# Side-chain swaps in a nanobody against Q6MZZ7

The target is the protein with UniProt accession Q6MZZ7, possibly one domain of it: TFKDETFPAADSSIGQKLLQEKRLSNVIWKRPQDLPGGPPHFILDDISRFDIQQGGAADCWFLAALGSLTQNPQYRQKILMVQSFSHQYAGIFRFRFWQCGQWVEVVIDDRLPVQGDKCLFVRPRHQNQEFWPCLLEKAYAKLLGSYSDLHYGFLEDALVDLTGGVITNIHLHSSPVDLVKAVKTATKAGSLITCATPSGPTDTAQAMENGLVSLHAYTVTGAEQIQYRRGWEEIISLWNPWGWGEAEWRGRWSDGSQEWEETCDPRKSQLHKKREDGEFWMSCQDFQQKFIAMFICSEI

The starting nanobody, numbered sequentially along its chain, is: QVQLVESGGGLVQPGGSLRLSCAASGFTFSDYRSYALGWFRQAPGQGLEAVAAISGSGGRTYYADSVKGRFTISRDNSKNTLYLQMNSLRAEDTAVYYCAAHLGYGSYYPSEYDYWGQGTLVTVSS

Here is the predicted structure of the unmutated complex.
């Protein structure tokens, strides 16, 4: 099986920043077939943002962009080529990124850094042995130099590296925005939509009392007007690349909130799925107050 | 140096109560990074089991099905201390209880926790 000499299964590929911060020593690298859980798959079912779960690197900026990319078939076909752990498998995987005006192929071996039989960085969700997100993260780490180079990057860079597109930056505090129209229009055009929270009290991402994470990037997954009491409210859906867990919005329109119990909108069950998968709704008013920027990445 | 120290374990009769404490030193819950905090246990001859976890903000909690309704996890960031209130104790709760801390989002997997205490023994018997 292939062994990549330019991005080896060694500490140099992780980088000193993360090795020191996580106090890692003797990191073990394993191919997916050497991990517990059965035969590995590159893609097991349809590609979904719910296949992504952020691990030990603070690369939400990349993963949020990736989460949005999964909703665009043309971009995901460009990035995620047909590959498998069975047909003509040699331990080689390849991905494409937009660099300096052209699509560049990045080739990796499938040895992943692990701790206790779990991937140290991005992990397969739901224990179904689906590895495209882990391998794509490794390829991007190779492109940038190391896993440490993924630590706290810029959302605009990830959006361009995945698409070659043009970024529209909407600063949420500086002007009125018809969010529902903007999100629906961008979604219909196949644009990638992400957003970011401001810094908190430290220089690292932190879960806050309201359930949002400071200094953090989210995927924008939808926006709607929804019937509520005697009127309509505007709501926006977001996806946290941390994945399932406890860091989800707890305010109006959050999972389990009274707003969902009280709405008579006939789309209630389509819009509100009570799962801890990192996806949640919030009012557009709260969104504009709590987030600092929304980024829309469109074709030229 | 980061250190977690558990206390409050001991011998208790079935139906009794105990409160475990975990004091942290070498970092503060409030001044640095958000930490997910958890209690894990290991009974004799058994593997490590997640008991309860609390998110960095304190707004979300997890409990194993075996302890729901009987145990309460809480944290006091001003005292740098994690707690586990254990009520209606049963013999099956006998185990060494470990306090653990993880940087970032909440987790139920022991391998994701960065710092571990030495454990405190809880024995439930008459």
């Amino acid at each position: 099986t292939f062994k990549d000499e330019t991005f080896p299964a060694a500490d140099s590929s992780i980088g000193q920043k993360l090795l020191q911060e996580k106090r890692l020593s003797n990191v073990i690298w394993k191919r997916p077939q050497d991990l517990p859980g059965g035969p590995p798959h590159f893609i097991l079912d349809d590609i979904s943002r719910f296949d992504i779960q952020q691990g030990g690197a603070a690369d939400c900026w990349f993963l949020a962009a990736l989460g949005s990319l999964t909703q665009n078939p043309q971009y995901r076909q460009k990035i995620l080529m047909v590959q498998s752990f069975s047909h003509q498998y040699a331990g080689i995987f390849r991905f494409r990124f937009w660099q300096c005006g052209q699509w560049v192929e990045v080739v990796i071996d499938d040895r992943l850094p692990v701790q206790g039989d779990k991937c140290l960085f991005v992990r397969p969700r739901h224990q179904n042995q689906e590895f495209w997100p882990c391998l794509l993260e490794k390829a991007y780490a190779k492109l940038l130099g190391s896993y440490s180079d993924l630590h706290y990057g810029f959302l605009e860079d990830a959006l361009v590296d995945l698409t070659g597109g043009v970024i529209t930056n909407i600063h949420l505090h500086s002007s009125p925005v018809d969010l529902v129209k903007a999100v629906k229009t961008a979604t219909k055009a196949g644009s990638l939509i992400t957003c970011a929270t401001p810094s908190g009290p430290t220089d690292t991402a932190q879960a806050m009392e309201n359930g949002l994470v400071s200094l953090h990037a989210y995927t924008v997954t939808g926006a709607e007007q929804i019937q509520y009491r005697r009127g309509w409210e505007e709501i926006i859906s977001l996806w946290n690349p941390w994945g399932w867990g406890e860091a989800e919005w707890r305010g109006r329109w959050s999972d389990g909130s009274q707003e969902w119990e009280e709405t008579c909108d006939p789309r209630k069950s389509q819009l509100h799925k009570k799962r801890e998968d990192g996806e949640f709704w919030m009012s557009c008013q709260d969104f504009q107050q709590k987030f600092i920027a929304m980024f829309i990445c469109s074709e030229i | 140096q980061v250190q977690l120290v558990e206390s409050g374990g001991g011998l208790v009769q079935p139906g009794g109560s105990l409160r475990l404490s975990c004091a942290a030193s070498g970092f503060t819950f409030s001044d640095y990074r958000s930490y997910a905090l958890g209690w894990f246990r290991q009974a004799p001859g058994q593997g490590l089991e997640a008991v309860a976890a609390i998110s960095g903000s304190g707004g979300r909690t997890y409990y194993a099905d075996s302890v729901k309704g009987r145990f309460t996890i809480s944290r006091d960031n001003s005292k740098n201390t994690l707690y586990l209130q254990m009520n209606s104790l049963r013999a099956e709760d006998t185990a060494v209880y470990y306090c653990a801390a993880h940087l970032g989002y909440g987790s139920y997997y022991p391998s994701e926790y960065d710092y571990w205490g030495q454990g405190t023994l809880v024995t439930v018997s008459s």

All structures and outcomes below are computed rather than measured, and real binding may differ.

## Round 1: S57->Y

The swap replaces a small serine in the binder's CDR2 with an aromatic ring. The starting design has no reliable pose, so S57 has no assignable partners. When introduced into this binder, S57->Y has no effect on predicted binding, which stays poor. The pose remains uncertain, and the starting design stays as the parent sequence.

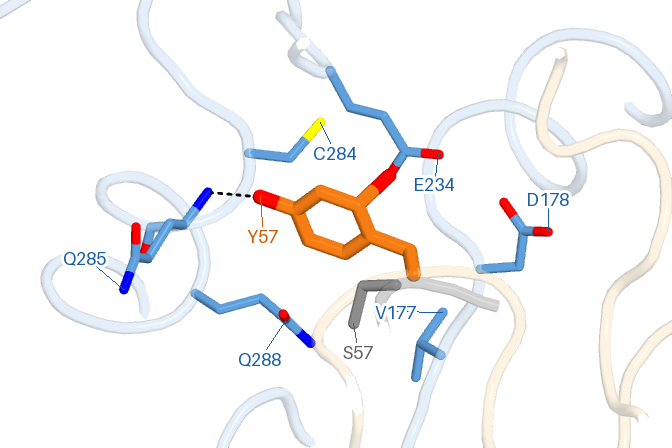
S57->Y near target V177, E234 and Q285, with the old binder overlaid on the new pose, the old side chain gray, the new one orange and target residues blue. Each close-up shows one of several predicted models, with close polar atoms joined by dashes; the text follows the consensus of the predictions, so the two can differ.

## Round 2: S111->E

Binder S111, in CDR3 and also without defined contacts, becomes a negatively charged glutamate. If this swap is made, the binder is expected to bind just as poorly. No dependable interface emerges, and the swap is dropped.

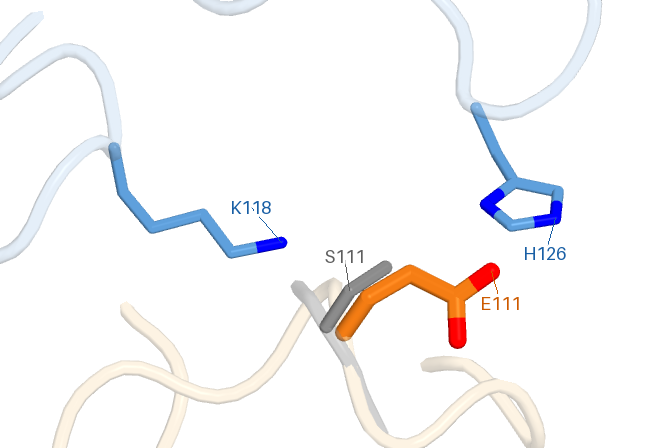
S111->E, shown with target K118 and H126.

## Round 3: S107->T + P110->T + E112->A

Three CDR3 residues with no established partners change, adding a methyl group, removing a proline ring and deleting a charge. When these swaps enter the parent sequence, predicted binding holds at its poor level. There are no reliable contacts to interpret, and none of the swaps is kept.

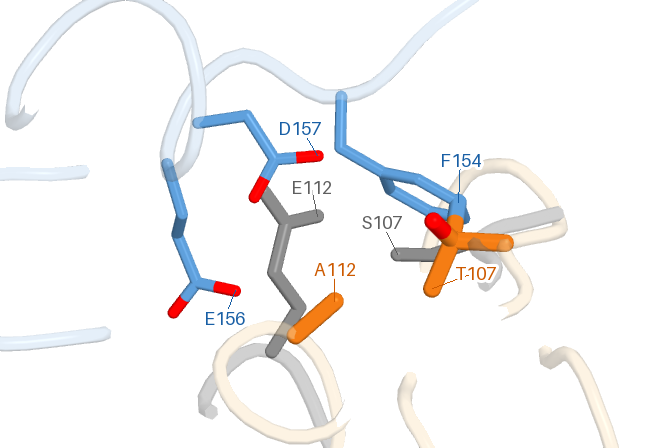
E112->A and S107->T, shown with target F154, E156 and D157.

## Round 4: Y32->W + P110->T + E112->A

A larger aromatic in CDR1 accompanies two of the previous CDR3 swaps, all at positions without defined contacts. Introduced into this binder, the set leaves modelled binding equally poor. The nanobody still finds no settled placement, and the parent sequence stands.

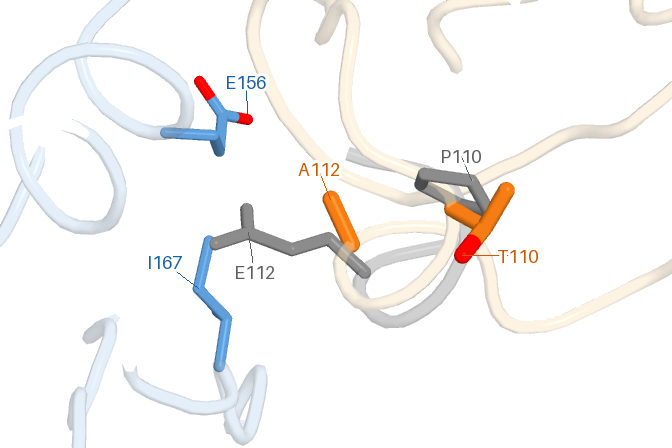
E112->A and P110->T, shown with target E156 and I167.

## Round 5: P110->T + E112->R

The binder's charge at position 112 is reversed and P110 becomes threonine; neither old residue has a known partner. If both swaps are made, the binder is predicted to bind no better. The pose stays unresolved, suggesting that removing the negative charge is not enough in this setting. Both swaps are discarded.

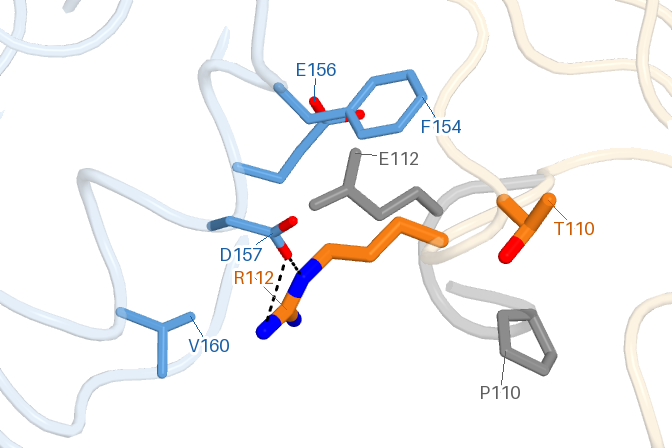
E112->R and P110->T, shown with target F154, E156, D157 and V160.

## Round 6: E112->W

Binder E112, still without assignable contacts, is exchanged for a bulky tryptophan. When this swap is introduced into the parent sequence, predicted binding improves greatly.

The nanobody now adopts a defined pose, with W112 resting against target L155, A196, L215 and I292. These residues form a nonpolar patch, which probably suits the broad indole ring far better than a carboxylate that is costly to withdraw from water. As the only change, E112->W accounts for the gain, and it is carried forward.

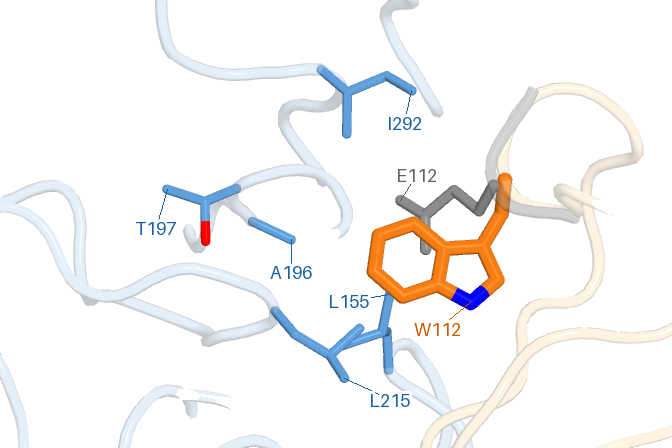
E112->W, shown with target L155, A196, L215 and I292.

## Round 7: A36->T + P110->T + W112->A

Binder A36 in CDR1 and P110 make no consistent target contact, while W112 covers the nonpolar patch. Introduced together, the swaps severely impair predicted binding. The defined pose disappears, plausibly because alanine is too short to cover the patch, although either threonine could also disturb the loops. The parent sequence is retained.

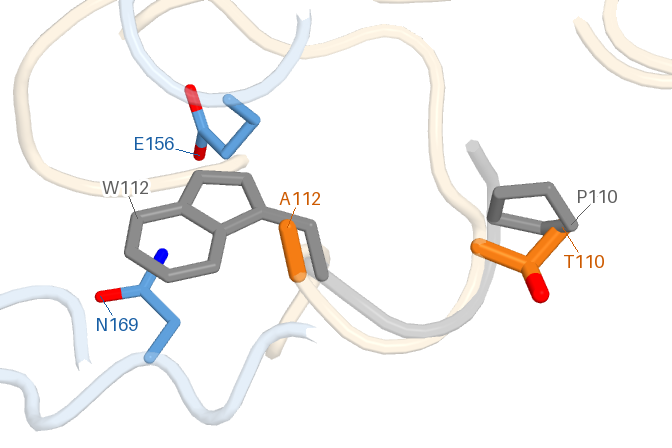
W112->A and P110->T, shown with target E156 and N169.

## Round 8: P110->T + S111->E + W112->A

In this stretch of CDR3, P110 has no steady partner, S111 lies against target H171, and W112 meets target L155, A196, L215 and I292. If all three are swapped, the binder is expected to bind far worse. No reliable pose survives. Loss of the indole is a likely cause, but the added charge and the proline replacement cannot be separated from it. The set is rejected.

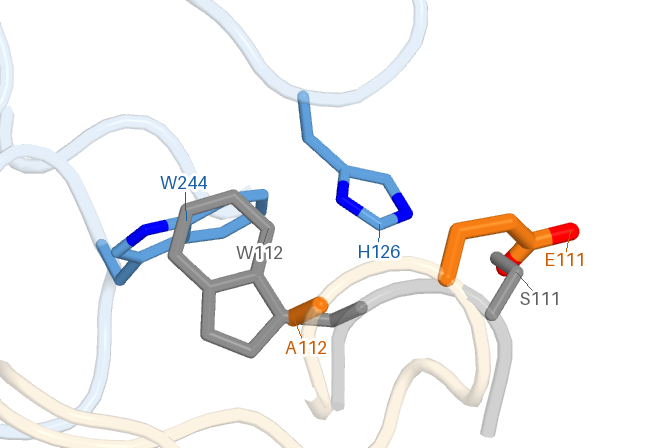
W112->A and S111->E, shown with target H126 and W244.

## Round 9: Y109->L + P110->T + W112->A

Binder Y109 contacts target E156, I167 and N169 and hydrogen-bonds to the I167 backbone. It changes along with the noncontacting P110 and the patch-covering W112. When these swaps enter the parent sequence, modelled binding declines sharply. The placement becomes uncertain, and the set is dropped. Leucine lacks tyrosine's hydroxyl and flat ring, which may add to the cost of losing W112.

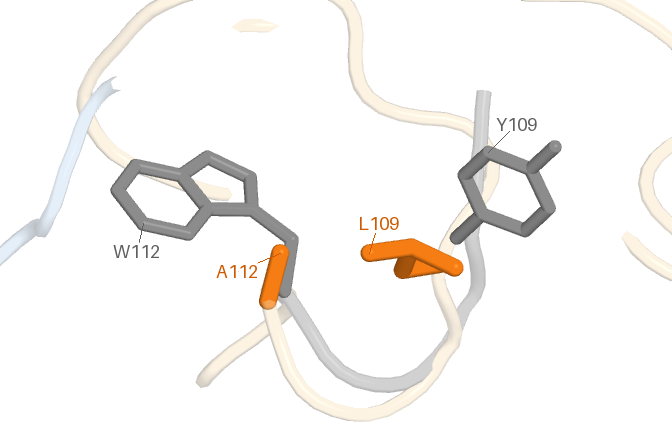
W112->A and Y109->L, with no target residue near enough to draw.

## Round 10: Y105->W + P110->T + W112->A

The same two swaps at 110 and 112 now accompany enlargement of binder Y105, which sits among target A58, C60, W61, Y152, L155 and L215. In this binder, the combination greatly weakens predicted binding. No trustworthy pose remains, so a tryptophan at 105 apparently does not make up for the other changes. Its effect alone is unknown, and the parent sequence stays.

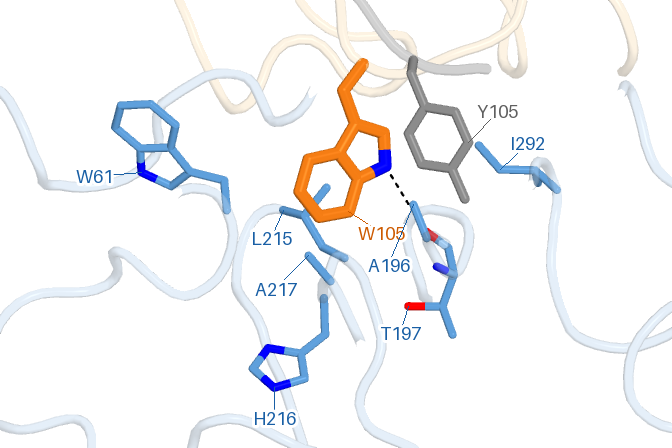
Y105->W, shown with target W61, A196, L215, H216 and I292.

## Round 11: P110->T + W112->L

Binder W112, on the nonpolar patch, becomes a smaller, branched hydrophobic residue, and the noncontacting P110 becomes threonine. If this pair is introduced, the binder is predicted to bind far worse. The pose is lost, and the pair is discarded.

Hydrophobicity at 112 may be insufficient without suitable reach and shape. However, rounds 7 to 11 all include P110->T, so loss of a proline that shapes CDR3 could also explain these declines.

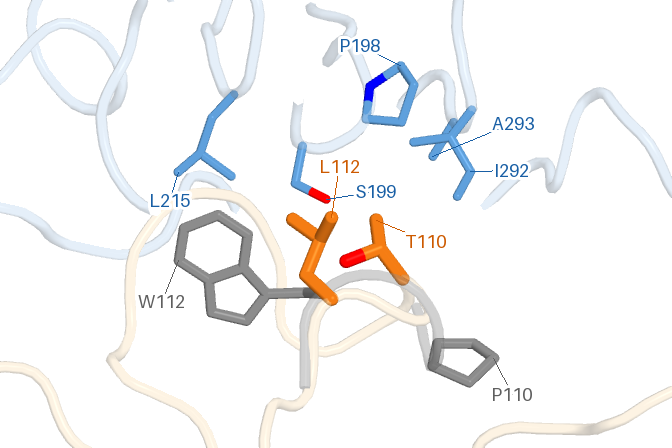
W112->L and P110->T, shown with target P198, S199, L215, I292 and A293.

## Round 12: D31->P + L103->P + W112->M

Binder D31 in CDR1 has no steady contact, L103 in CDR3 touches target D203, and W112 occupies the nonpolar patch. When the three swaps are introduced into the parent sequence, predicted binding improves.

M112 keeps the contact with target I292 but otherwise moves to A293 and F295, a nonpolar surface that a flexible methionine can plausibly follow. P103 touches target D203 and L215, while P31 has no consistent partner. Elsewhere, binder F29 meets target T202, and binder S30 and Y35 engage target D203, the latter through a hydrogen bond. Binder Y105 loses contact with target A58, C60 and W61.

The prolines may stiffen their loops, and removing D31 may ease repulsion near target D203. No single swap can be credited, and all three are carried forward.

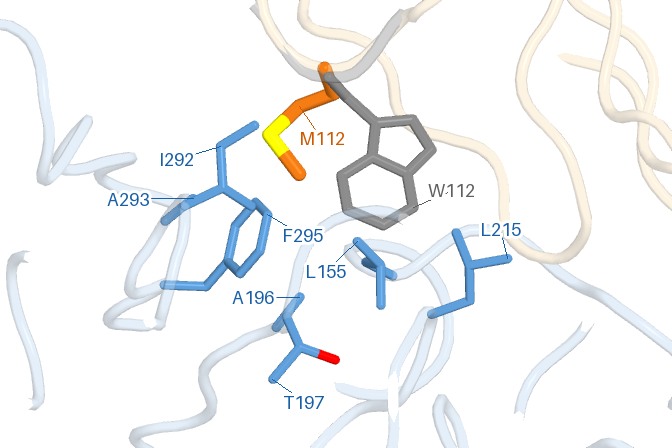
W112->M, shown with target L155, A196, L215, I292, A293 and F295.

## Round 13: G56->H + S107->T

Binder G56 in CDR2 only grazes target Y152, and binder S107 hydrogen-bonds to target E156. Introduced into this binder, the pair has little effect on computed binding.

H56 lies against target Y152 and hydrogen-bonds to the D203 backbone, while T107 preserves the bond to E156. The pose shifts, bringing binder Y32 to target P198 and S199 and giving binder R33 a backbone hydrogen bond to S199. The contacts that binder F29, S30 and Y35 gained in round 12 are lost. Gains and losses appear to cancel, and the parent sequence is unchanged.

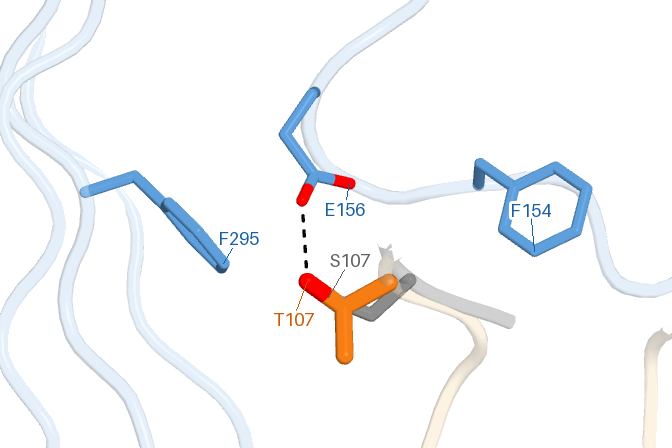
S107->T, shown with target F154, E156 and F295.

## Round 14: S30->Y + S107->T

Binder S30 rests against target D203, and binder S107 bonds to target E156. If both are swapped, the binder is expected to bind about equally well.

Y30 spreads over target P198, S199 and G200, and T107 again keeps its hydrogen bond. In the shifted pose, binder P31 touches target P201 and binder R33 forms a salt bridge with target D203. However, binder F29 leaves target T202, and binder Y35 leaves D203. This looks like an even exchange of contacts along one target loop, and neither swap is kept.

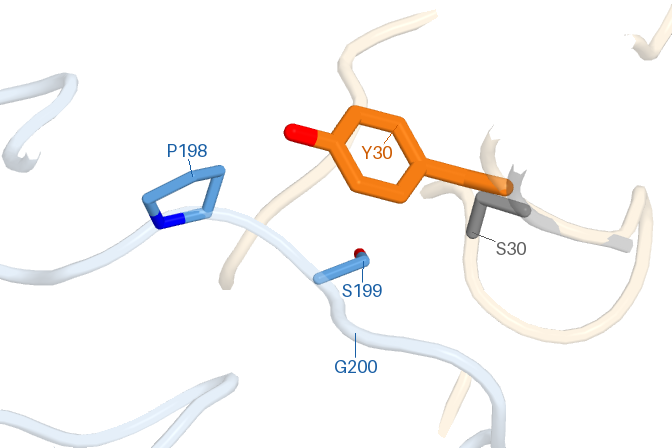
S30->Y, shown with target P198, S199 and G200.

## Round 15: F29->S

Binder F29, whose ring lies against target T202, becomes a small polar serine. When this swap enters the parent sequence, predicted binding improves.

S29 only brushes target G200 and P201, but the pose shifts. Binder S30 now hydrogen-bonds to the backbone of target S199 and G200, and binder P31 meets target T202. Binder S30 and Y35 both release target D203. The benefit is probably indirect, with the smaller side chain letting its neighbours settle against the target loop. The swap is kept.

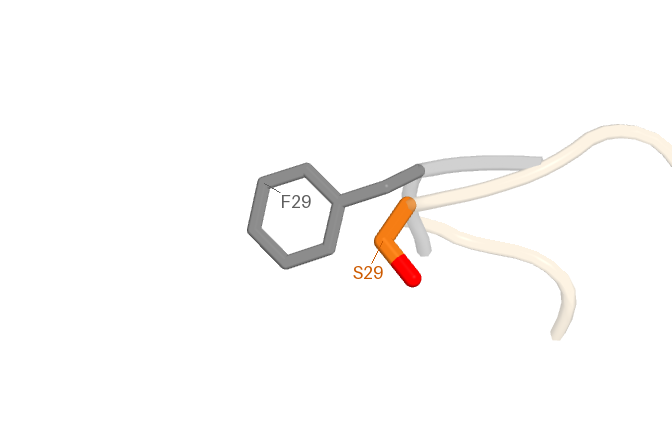
F29->S, with no target residue near enough to draw.

## The final design and what the target favors

The best design carries F29->S + D31->P + L103->P + E112->M. It has a confidently modelled interface and is predicted to bind far better than the start.

Its sequence is: QVQLVESGGGLVQPGGSLRLSCAASGFTSSPYRSYALGWFRQAPGQGLEAVAAISGSGGRTYYADSVKGRFTISRDNSKNTLYLQMNSLRAEDTAVYYCAAHPGYGSYYPSMYDYWGQGTLVTVSS

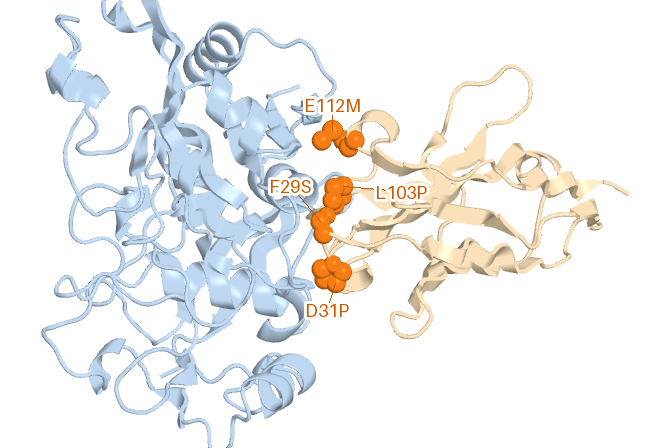
The whole final complex, with the target pale blue, the binder pale orange and side chains that differ from the start as orange spheres.

The predictions most clearly favor a large or long nonpolar side chain at binder position 112, directed at the surface around target I292 and F295. Tryptophan serves as a single swap, and methionine serves alongside P31 and P103.

CDR3 tyrosines supply much of the remaining modelled packing. In the final complex, Y105 is back against target C60 and W61 and also contacts Y152, L155, L215 and H216. Binder Y108 meets target F154 and E156, and binder Y109 meets target E156, I167 and N169. At binder position 107, either serine or threonine provides the hydrogen bond to target E156.

Along the target loop from S199 to D203, the predictions favor a small residue at binder position 29. The preferred pose has hydrogen bonds from binder S30 and S34, packing from P31, and a salt bridge from R33 to target D203.

The predictions disfavor glutamate at binder position 112, as well as alanine, leucine or arginine there in combination with P110->T, so keeping P110 is the cautious choice. Added bulk at binder position 30 or 56, each tried with S107->T, rearranges contacts without a predicted gain in binding.